# Reading a nanobody's interface with a BAH domain

The surface this nanobody covers on its target, a BAH domain-containing protein from Asteroideae, combines loops, strands and a short helical stretch, with nonpolar side chains lying beside charged ones. Every structure and binding outcome here is computed, and none is measured.

Target sequence: MPNELHHARSIPDDVPHLVKVAKPIGDVVKISREGTHQKNHYNAFDFDGSTYELGDTVLLAPYSQGKMVKPYVAMIKDITETDNKGIVLNTQWFYRPEDATPRNGKNMEPIGARELFYSFHMDEVPAETIIHKCIVHFVSAQNHIPARKEYPGFIVRKVYDPHSKRLFKLTNNGFLHYMQQEIDLLVRKTMCSLGIIPNNKSRDDAVDQEDQSSRSRNE

Starting nanobody: QVQLQESGGGLVQAGGSLRLSCAVSGSISGIIIMDWYRQAPGKQRELVASLLSSGFTNYADSVKGRFTITRDNAKNTVYLQMNSLKPEDTAVYYCHALNAYDPYLGLVDQYWGQGTQVTVSS

A model of the two together, with the target as the first chain:
């Protein structure tokens, strides 16, 4: 389902009268080539009144045949423009549990409606497919899931490999070193945004909301 | 609490055109996507065209270049202009809406119209 997205999707630069167009912010930070085409890389772009950066999590316009349709969720990993033909995102996909068919899923406790699985599946999409930013918390098994009212957003505790159809915890010896480092940074970012280790503390939930937002604005 | 009502279906010869309408009523301010789907007998329902609130449109490969989705905000109506119709376009066409009630969690409600029959004769 998510890994079939690009087969059902049209390229938006063919559409006349596109009301909202994504525009890069800042200087080109890297140049690469695909064949004869120059690909410019950026750290950020503006779209539909919002600024998007590398590492942001977003809701994407869904494509699905005849089934209940929910937006896709992805993380922006690269922001590019080839030959000035519009912003294309390289995105890293999350899976909703209902969209995964894990061979070992019965051994893994589900979390409920907030749950997403992280994956290393990458796909390119036009920036204009973004619907909205969203929040994704990477919460290791050692930490409590934050209350939705205080800390809205999705919860990730597992990684899904769509090739092998297996679920893994956020720490796994089989991940390549750089993959595990990336996950560890995402978990640490979540722990910082939540403030503290939840089990040691009976806490009225005043005062902590600003830290989550200020970390995301460090530009 | 979003209601969708399709109209404009009917019988048309191959090569002809039809315009489907979807009147949208109720709590429409949260709608983030308006779609057209179709379902032919014995087949799964398939996405035909999408229109995001941003104005971005997307089309199934089988209809690209022939079909156009548009919206008239004054009438709260979404249209599907279908040109160069083929017998394989014969289906019940459904209007569909996604309404975000919690955009930070990606929680949405889905609404479907009751469908309108399009029949393309050869």
């Amino acid at each position: 389902m998510p890994n079939e997205l690009h087969h059902a999707r049209s390229i938006p630069d063919d559409v006349p009268h596109l009301v909202k167009v994504a525009k890069p912010i800042g200087d080109v930070v890297k140049i690469s080539r695909e064949g004869t085409h120059q690909k410019n890389h950026y750290n950020a772009f503006d779209f539909d009144g919002s600024t998007y950066e590398l590492g942001d999590t977003v809701l994407l316009a869904p494509y699905s045949q005849g089934k209940m349709v929910k937006p896709y969720v992805a993380m922006i990993k690269d922001i590019t423009e080839t030959d000035n033909k519009g912003i294309v995102l390289n995105t890293q996909w999350f899976y909703r549990p209902e969209d995964a068919t894990p061979r070992n899923g019965k051994n893994m406790e589900p979390i409920g409606a907030r749950e997403l699985f992280y994956s290393f599946h990458m796909d390119e999409v036009p920036a204009e497919t973004i619907i909205h930013k969203c929040i994704v918390h990477f919460v290791s098994a050692q930490n409590h899931i934050p209350a939705r009212k205080e800390y809205p957003g999705f919860i990730v505790r597992k990684v899904y490999d769509p090739h092998s159809k297996r679920l893994f915890k956020l720490t796994n010896n089989g991940f390549l070193h750089y993959m595990q480092q990336e996950i560890d940074l995402l978990v640490r970012k979540t722990m910082c945004s939540l403030g503290i280790i939840p089990n040691n503390k009976s806490r009225d939930d005043a005062v902590d909301q600003e830290d989550q937002s200020s970390r995301s604005r460090n530009e | 609490q979003v209601q969708l009502q399709e109209s404009g279906g009917g019988l048309v010869q191959a090569g002809g055109s039809l315009r489907l309408s979807c009147a949208v009523s109720g709590s429409i301010s949260g709608i983030i996507i308006m779609d057209w789907y179709r379902q032919a007998p014995g087949k799964q329902r398939e996405l035909v065209a999408s229109l995001l609130s941003s104005g971005f449109t997307n089309y199934a490969d089988s209809v690209k270049g022939r079909f156009t989705i548009t919206r008239d905000n004054a009438k709260n109506t979404v249209y599907l202009q279908m040109n160069s119709l083929k017998p394989e376009d014969t289906a019940v066409y459904y209007c569909h809406a996604l309404n975000a009630y919690d955009p930070y969690l990606g929680l949405v409600d889905q609404y479907w119209g009751q469908g309108t029959q399009v029949t393309v004769s050869s």

Numbering is sequential along each chain and follows no antibody scheme. Residues belong to the nanobody unless marked as the target's.

Initially, CDR1 and CDR2 rest around target Ala61, Pro62, Glu128, Thr129 and Ile131, while CDR3 reaches target Val69, His132 and Arg148. The starting nanobody is the first lead.

## 1. Ile33→Pro/Ser54→Ala

Would Ile33→Pro/Ser54→Ala be worth keeping for binding?

Prediction: No, binding declines. In CDR1, Ile33 rests against target Ala61, Pro62 and Ile131, while Ser54 in CDR2 only grazes the surface. The variant cannot be placed reliably; proline may distort CDR1.

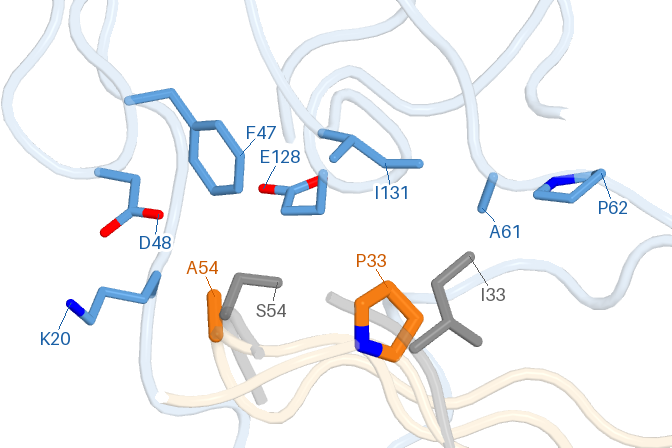
Ile33→Pro/Ser54→Ala is overlaid on the earlier pose, with old side chains gray, new ones orange and target residues, including Pro62 and Ile131, blue. Each close-up shows one of several predicted models, with close polar atoms joined by dashes; the text follows the consensus of the predictions, so the two can differ.

## 2. Ser54→Asn/Gln110→Glu

How does Ser54→Asn/Gln110→Glu compare with the current lead in affinity?

Prediction: It falls short. Gln110 in CDR3 lies against target Val69, a nonpolar neighbor that may disfavor a new charge. With no dependable pose, the larger Asn54 is also a suspect.

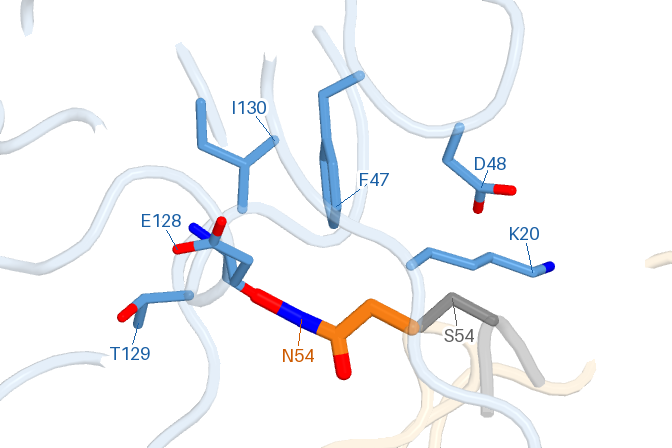
Ser54→Asn is shown with target Lys20, Phe47 and Asp48.

## 3. Leu52→Phe/Ser54→Asn

Is Leu52→Phe/Ser54→Asn a tighter or looser binder than the current lead?

Prediction: Looser. Leu52 in CDR2 meets target Ala61 and Thr129, where a rigid ring may not fit. However, the variant's placement is uncertain, and Asn54 again comes along.

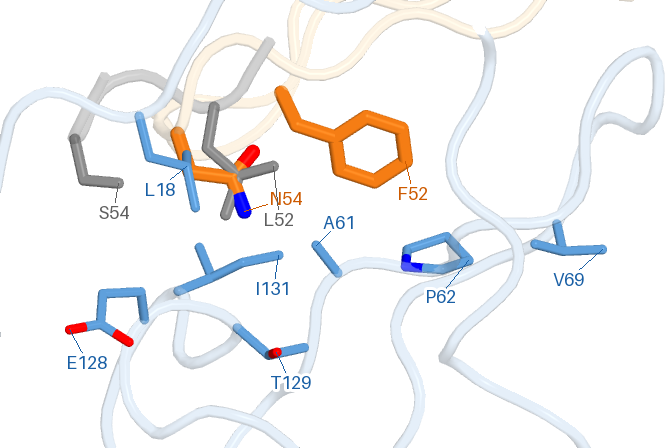
Leu52→Phe/Ser54→Asn appears with target Ala61, Pro62 and Thr129.

## 4. Phe56→Tyr/Ala100→Leu

Does Phe56→Tyr/Ala100→Leu outperform the current lead at binding?

Prediction: Yes, by a wide margin. In CDR2, Tyr56 keeps phenylalanine's contacts with target Glu128 and Thr129 and adds target Pro126. In CDR3, Ala100 has no consistent partner, whereas Leu100 reaches target Leu59 and His132. The nanobody shifts, bringing Tyr104 against target Pro152.

Burying more nonpolar surface plausibly helps, though neither edit can be credited alone. Both carry forward. In this new lead, Ser54 touches target Lys20 and Phe47, forming a backbone-to-backbone hydrogen bond with the former.

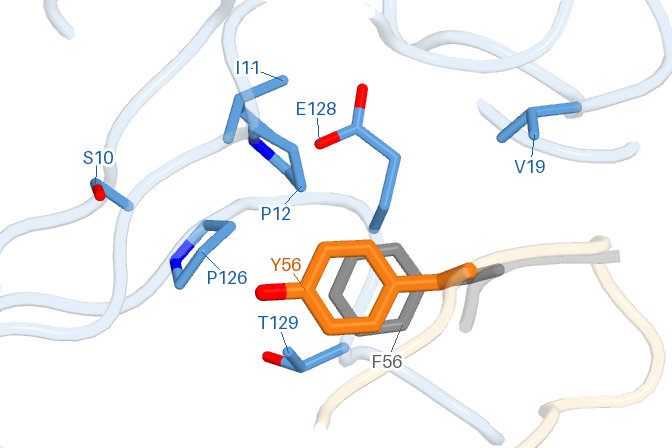
Phe56→Tyr is shown with target Pro126, Glu128 and Thr129.

## 5. Tyr104→Phe/Gly106→Arg

If adopted, would Tyr104→Phe/Gly106→Arg benefit binding?

Prediction: No, binding drops sharply. In CDR3, Tyr104 contacts target Ile135 and Pro152, and Gly106 skims target Arg96. No reliable pose emerges. Arginine might crowd or repel target Arg96, and the missing hydroxyl could also matter.

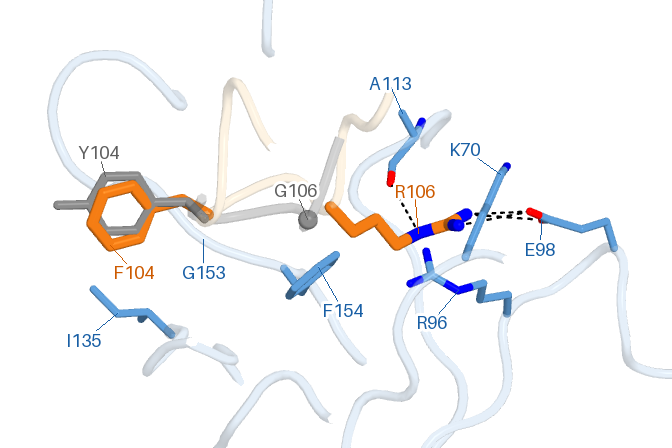
Tyr104→Phe/Gly106→Arg appears with target Arg96, Ile135 and Phe154.

## 6. Ser54→Trp/Tyr56→Asn

Where does the affinity of Ser54→Trp/Tyr56→Asn stand against the current lead?

Prediction: Far below it. Trp54 adds contact with target Ile131 but lacks the backbone bond to target Lys20, and the small Asn56 gives up tyrosine's packing. As the pose moves, Ile32, Ile33 and Leu52 also lose contacts, suggesting disruption across CDR1 and CDR2.

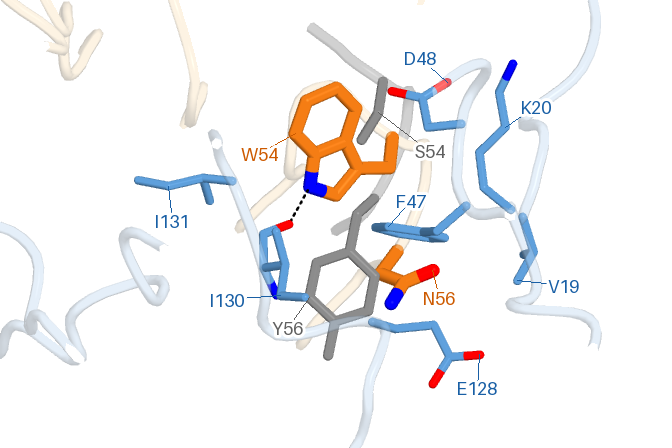
Ser54→Trp/Tyr56→Asn is shown with target Lys20, Glu128 and Ile131.

## 7. Ile33→Ala/Ser54→Gly

Does Ile33→Ala/Ser54→Gly bind more tightly or more loosely than the current lead?

Prediction: Neither; affinity is about the same. Ala33 lets go of target Ala61 and Pro62. Gly54 loses serine's packing but keeps the bond to target Lys20, which needs no side chain. In the shifted pose, Gln110 leaves target Val69 while Leu98 gains target Met68, perhaps offsetting some losses. The edits are not kept.

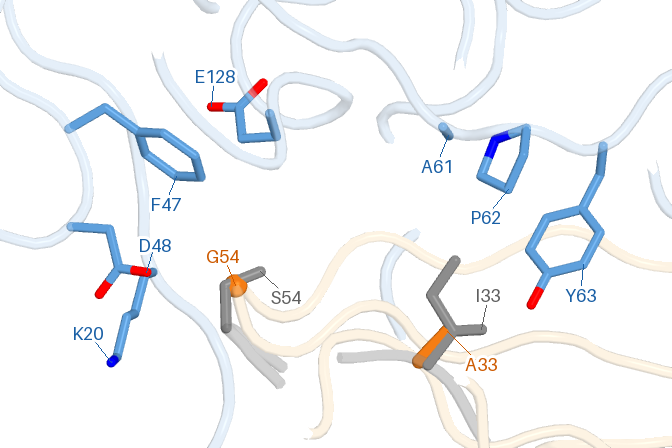
Ile33→Ala/Ser54→Gly appears with target Lys20, Ala61 and Pro62.

## 8. Leu100→Asn/Pro103→Asp

Does Leu100→Asn/Pro103→Asp beat the current lead at binding?

Prediction: No, it greatly underperforms. Leu100 and Pro103 both lean on target His132, and Leu100 also on target Leu59. Polar replacements probably suit this patch poorly, though there is no trustworthy pose to check.

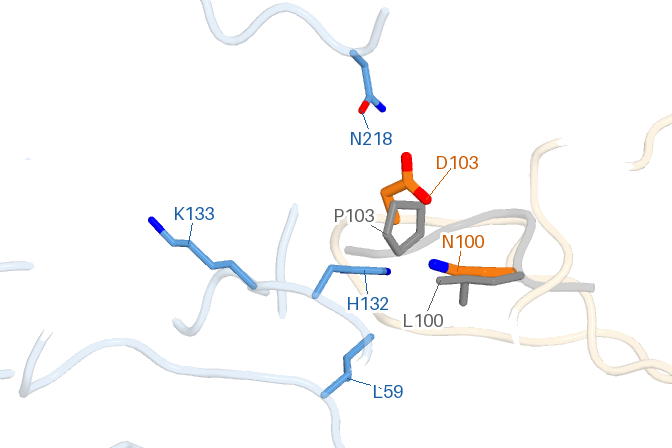
Leu100→Asn/Pro103→Asp is shown with target Leu59, His132 and Lys133.

## 9. Leu100→Pro/Tyr104→Phe

For binding purposes, is Leu100→Pro/Tyr104→Phe worth adopting?

Prediction: No, binding declines steeply. The variant has no convincing placement. Proline may bend CDR3 and forfeit leucine's reach toward target Leu59, but Phe104, shared with design 5, could contribute too.

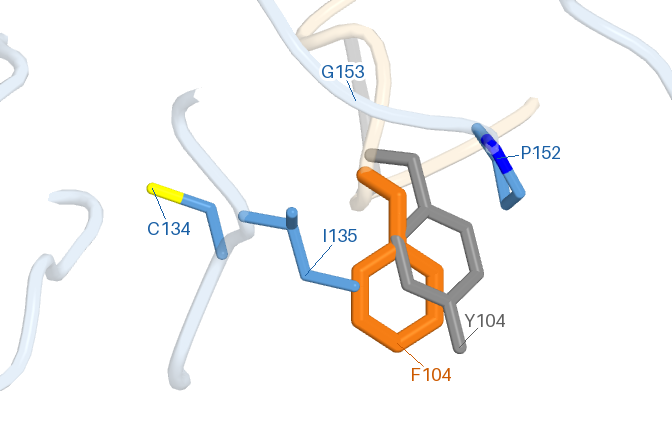
Tyr104→Phe appears with target Ile135, Pro152 and Gly153.

## 10. Ser54→Arg/Pro103→Glu

How does Ser54→Arg/Pro103→Glu fare against the current lead in affinity?

Prediction: It falls short. Arg54 keeps serine's contacts, adding a salt bridge to target Asp48 and hydrogen bonds to the backbone of target Ile130 and Ile131. Glu103 still touches target His132, and the shifted CDR3 gains hydrogen bonds to target Arg96. However, Leu100 leaves target His132 and Gln110 leaves target Val69. The contacts alone do not explain the decline.

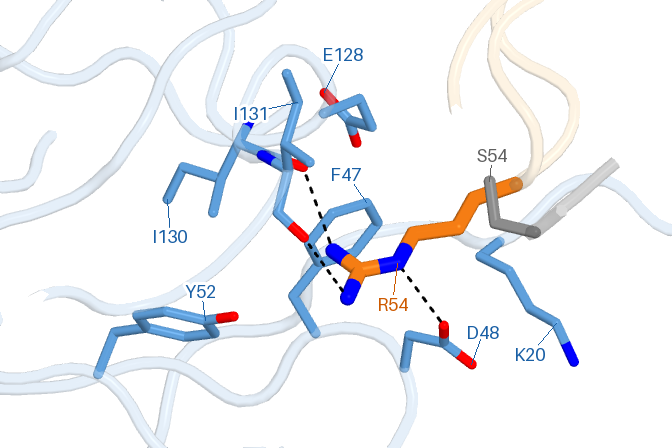
Ser54→Arg is shown with target Asp48, Ile130 and Ile131.

## 11. Tyr104→Trp/Leu105→Tyr

Relative to the current lead, is Tyr104→Trp/Leu105→Tyr a tighter or looser binder?

Prediction: Looser. Tyr105 retains leucine's contacts with target Arg114 and Arg148, adding packing and hydrogen bonds around target Arg148 and Gly153. Yet Trp104 loses target Pro152, and Leu100 loses target His132. Larger neighboring rings may compromise CDR3's overall fit.

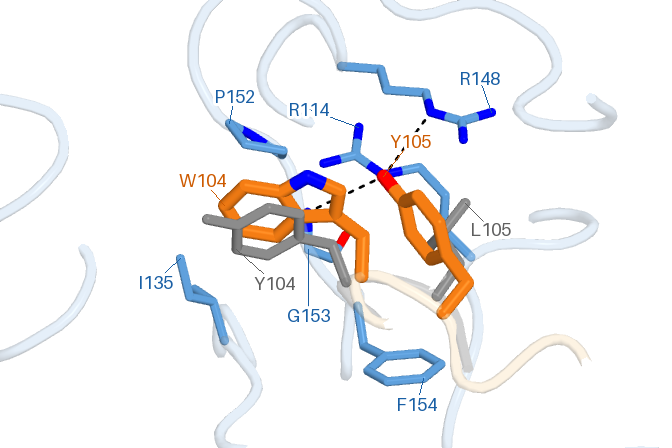
Tyr104→Trp/Leu105→Tyr appears with target Ile135, Arg148 and Gly153.

## 12. Ser54→Trp/Tyr56→Arg

Does Ser54→Trp/Tyr56→Arg bind better than the current lead?

Prediction: No, much worse. Trp54 trades the bond with target Lys20 for one to the backbone of target Ile130, while Arg56 merely brushes target Pro12 and Pro126. The pose shifts, costing Ile33, Leu52 and Gln110 contacts. As in design 6, the effects of added bulk and a lost ring cannot be separated.

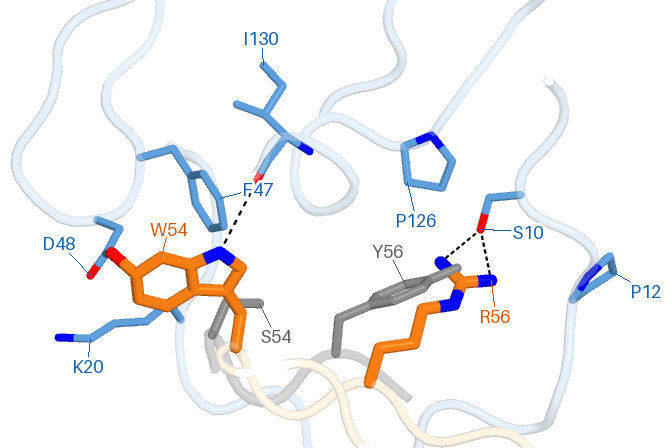
Ser54→Trp/Tyr56→Arg is shown with target Lys20, Pro126 and Ile130.

## 13. Ile32→Tyr/Gly55→Phe

Would binding benefit from keeping Ile32→Tyr/Gly55→Phe?

Prediction: No, it weakens greatly. In CDR1, Tyr32 loses isoleucine's hold on target Ile131. In CDR2, Gly55 only grazes target Val19, whereas Phe55 presses on target Lys20. Ser54's backbone bond disappears, as do contacts from Ile33 and Leu52, so the rings may push the nanobody out of position.

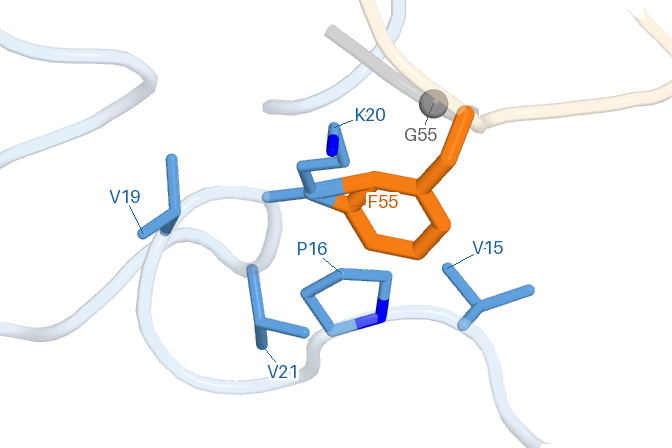
Gly55→Phe appears with target Val19, Lys20 and Val21.

## 14. Ser54→Gly/Leu98→Thr

How does the affinity of Ser54→Gly/Leu98→Thr compare with the current lead's?

Prediction: It is lower. In CDR3, the shorter, more polar Thr98 loses leucine's contacts with target Pro62 and Val69. Gly54 keeps only its backbone bond, and a shift costs Ile33, Leu52 and Tyr56 some packing. Because design 7 tolerates Gly54, Thr98 is the likelier cause, though it is not tested alone.

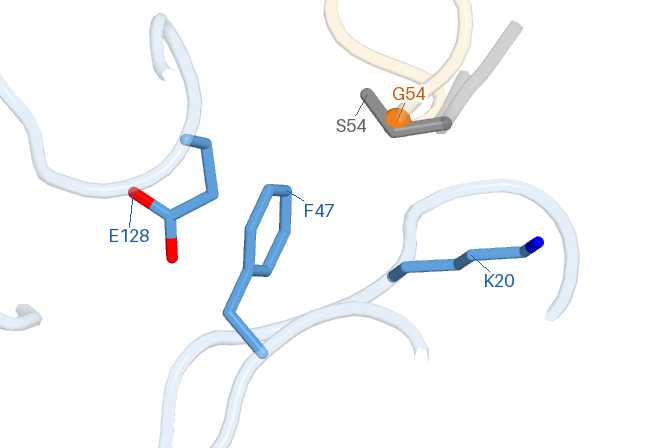
Ser54→Gly is shown with target Lys20, Phe47 and Glu128.

## 15. Asn58→Arg/Tyr104→Glu

Is Asn58→Arg/Tyr104→Glu a tighter or looser binder than the current lead?

Prediction: Tighter. In CDR2, Asn58 has no regular partner, but the longer Arg58 hydrogen-bonds to the backbone of target Pro62. Glu104 gives up target Ile135, keeps target Pro152, and adds a salt bridge to target Arg148 and a hydrogen bond to the backbone of target Gly153.

The pose shifts, and the backbones of Leu105 and Gly106 bond to target Arg96, although Leu100 leaves target His132. An acid plausibly suits this arginine-rich patch, but either edit could drive the gain. Both are kept.

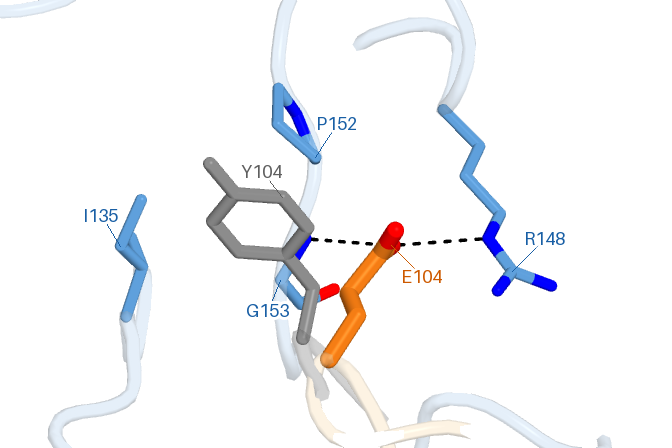
Tyr104→Glu appears with target Arg148, Pro152 and Gly153.

## What this target wants from a binder

The best design overall is Phe56→Tyr/Asn58→Arg/Ala100→Leu/Tyr104→Glu. Its interface is confidently modelled, and it is predicted to bind far better than the start.

Final nanobody: QVQLQESGGGLVQAGGSLRLSCAVSGSISGIIIMDWYRQAPGKQRELVASLLSSGYTRYADSVKGRFTITRDNAKNTVYLQMNSLKPEDTAVYYCHALNLYDPELGLVDQYWGQGTQVTVSS

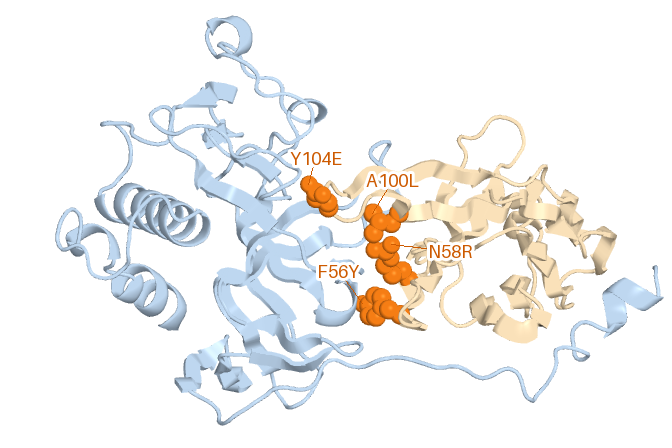
The whole final complex shows the target in pale blue and the nanobody in pale orange, with altered side chains as orange spheres.

Since edits come in pairs, preferences at single positions are inferences. In CDR2, the predictions favor a small residue at 54 that bonds to the backbone of target Lys20, tyrosine at 56 against target Pro126, and a long hydrogen-bond donor at 58. They also favor aliphatic side chains at 32, 52, 98 and 100, facing target Ile131, Ala61, Pro62 and Leu59 respectively. Further along CDR3, they favor acids at 102 and 104 beside target Arg148, with Pro103, Leu105 and Gly106 retained.

They disfavor designs with bulky residues at 54 or 55, no ring at 56, polar residues at 98 or 100, or proline at 33 or 100. Extra hydrogen bonds do not reliably improve predicted binding when existing packing is lost.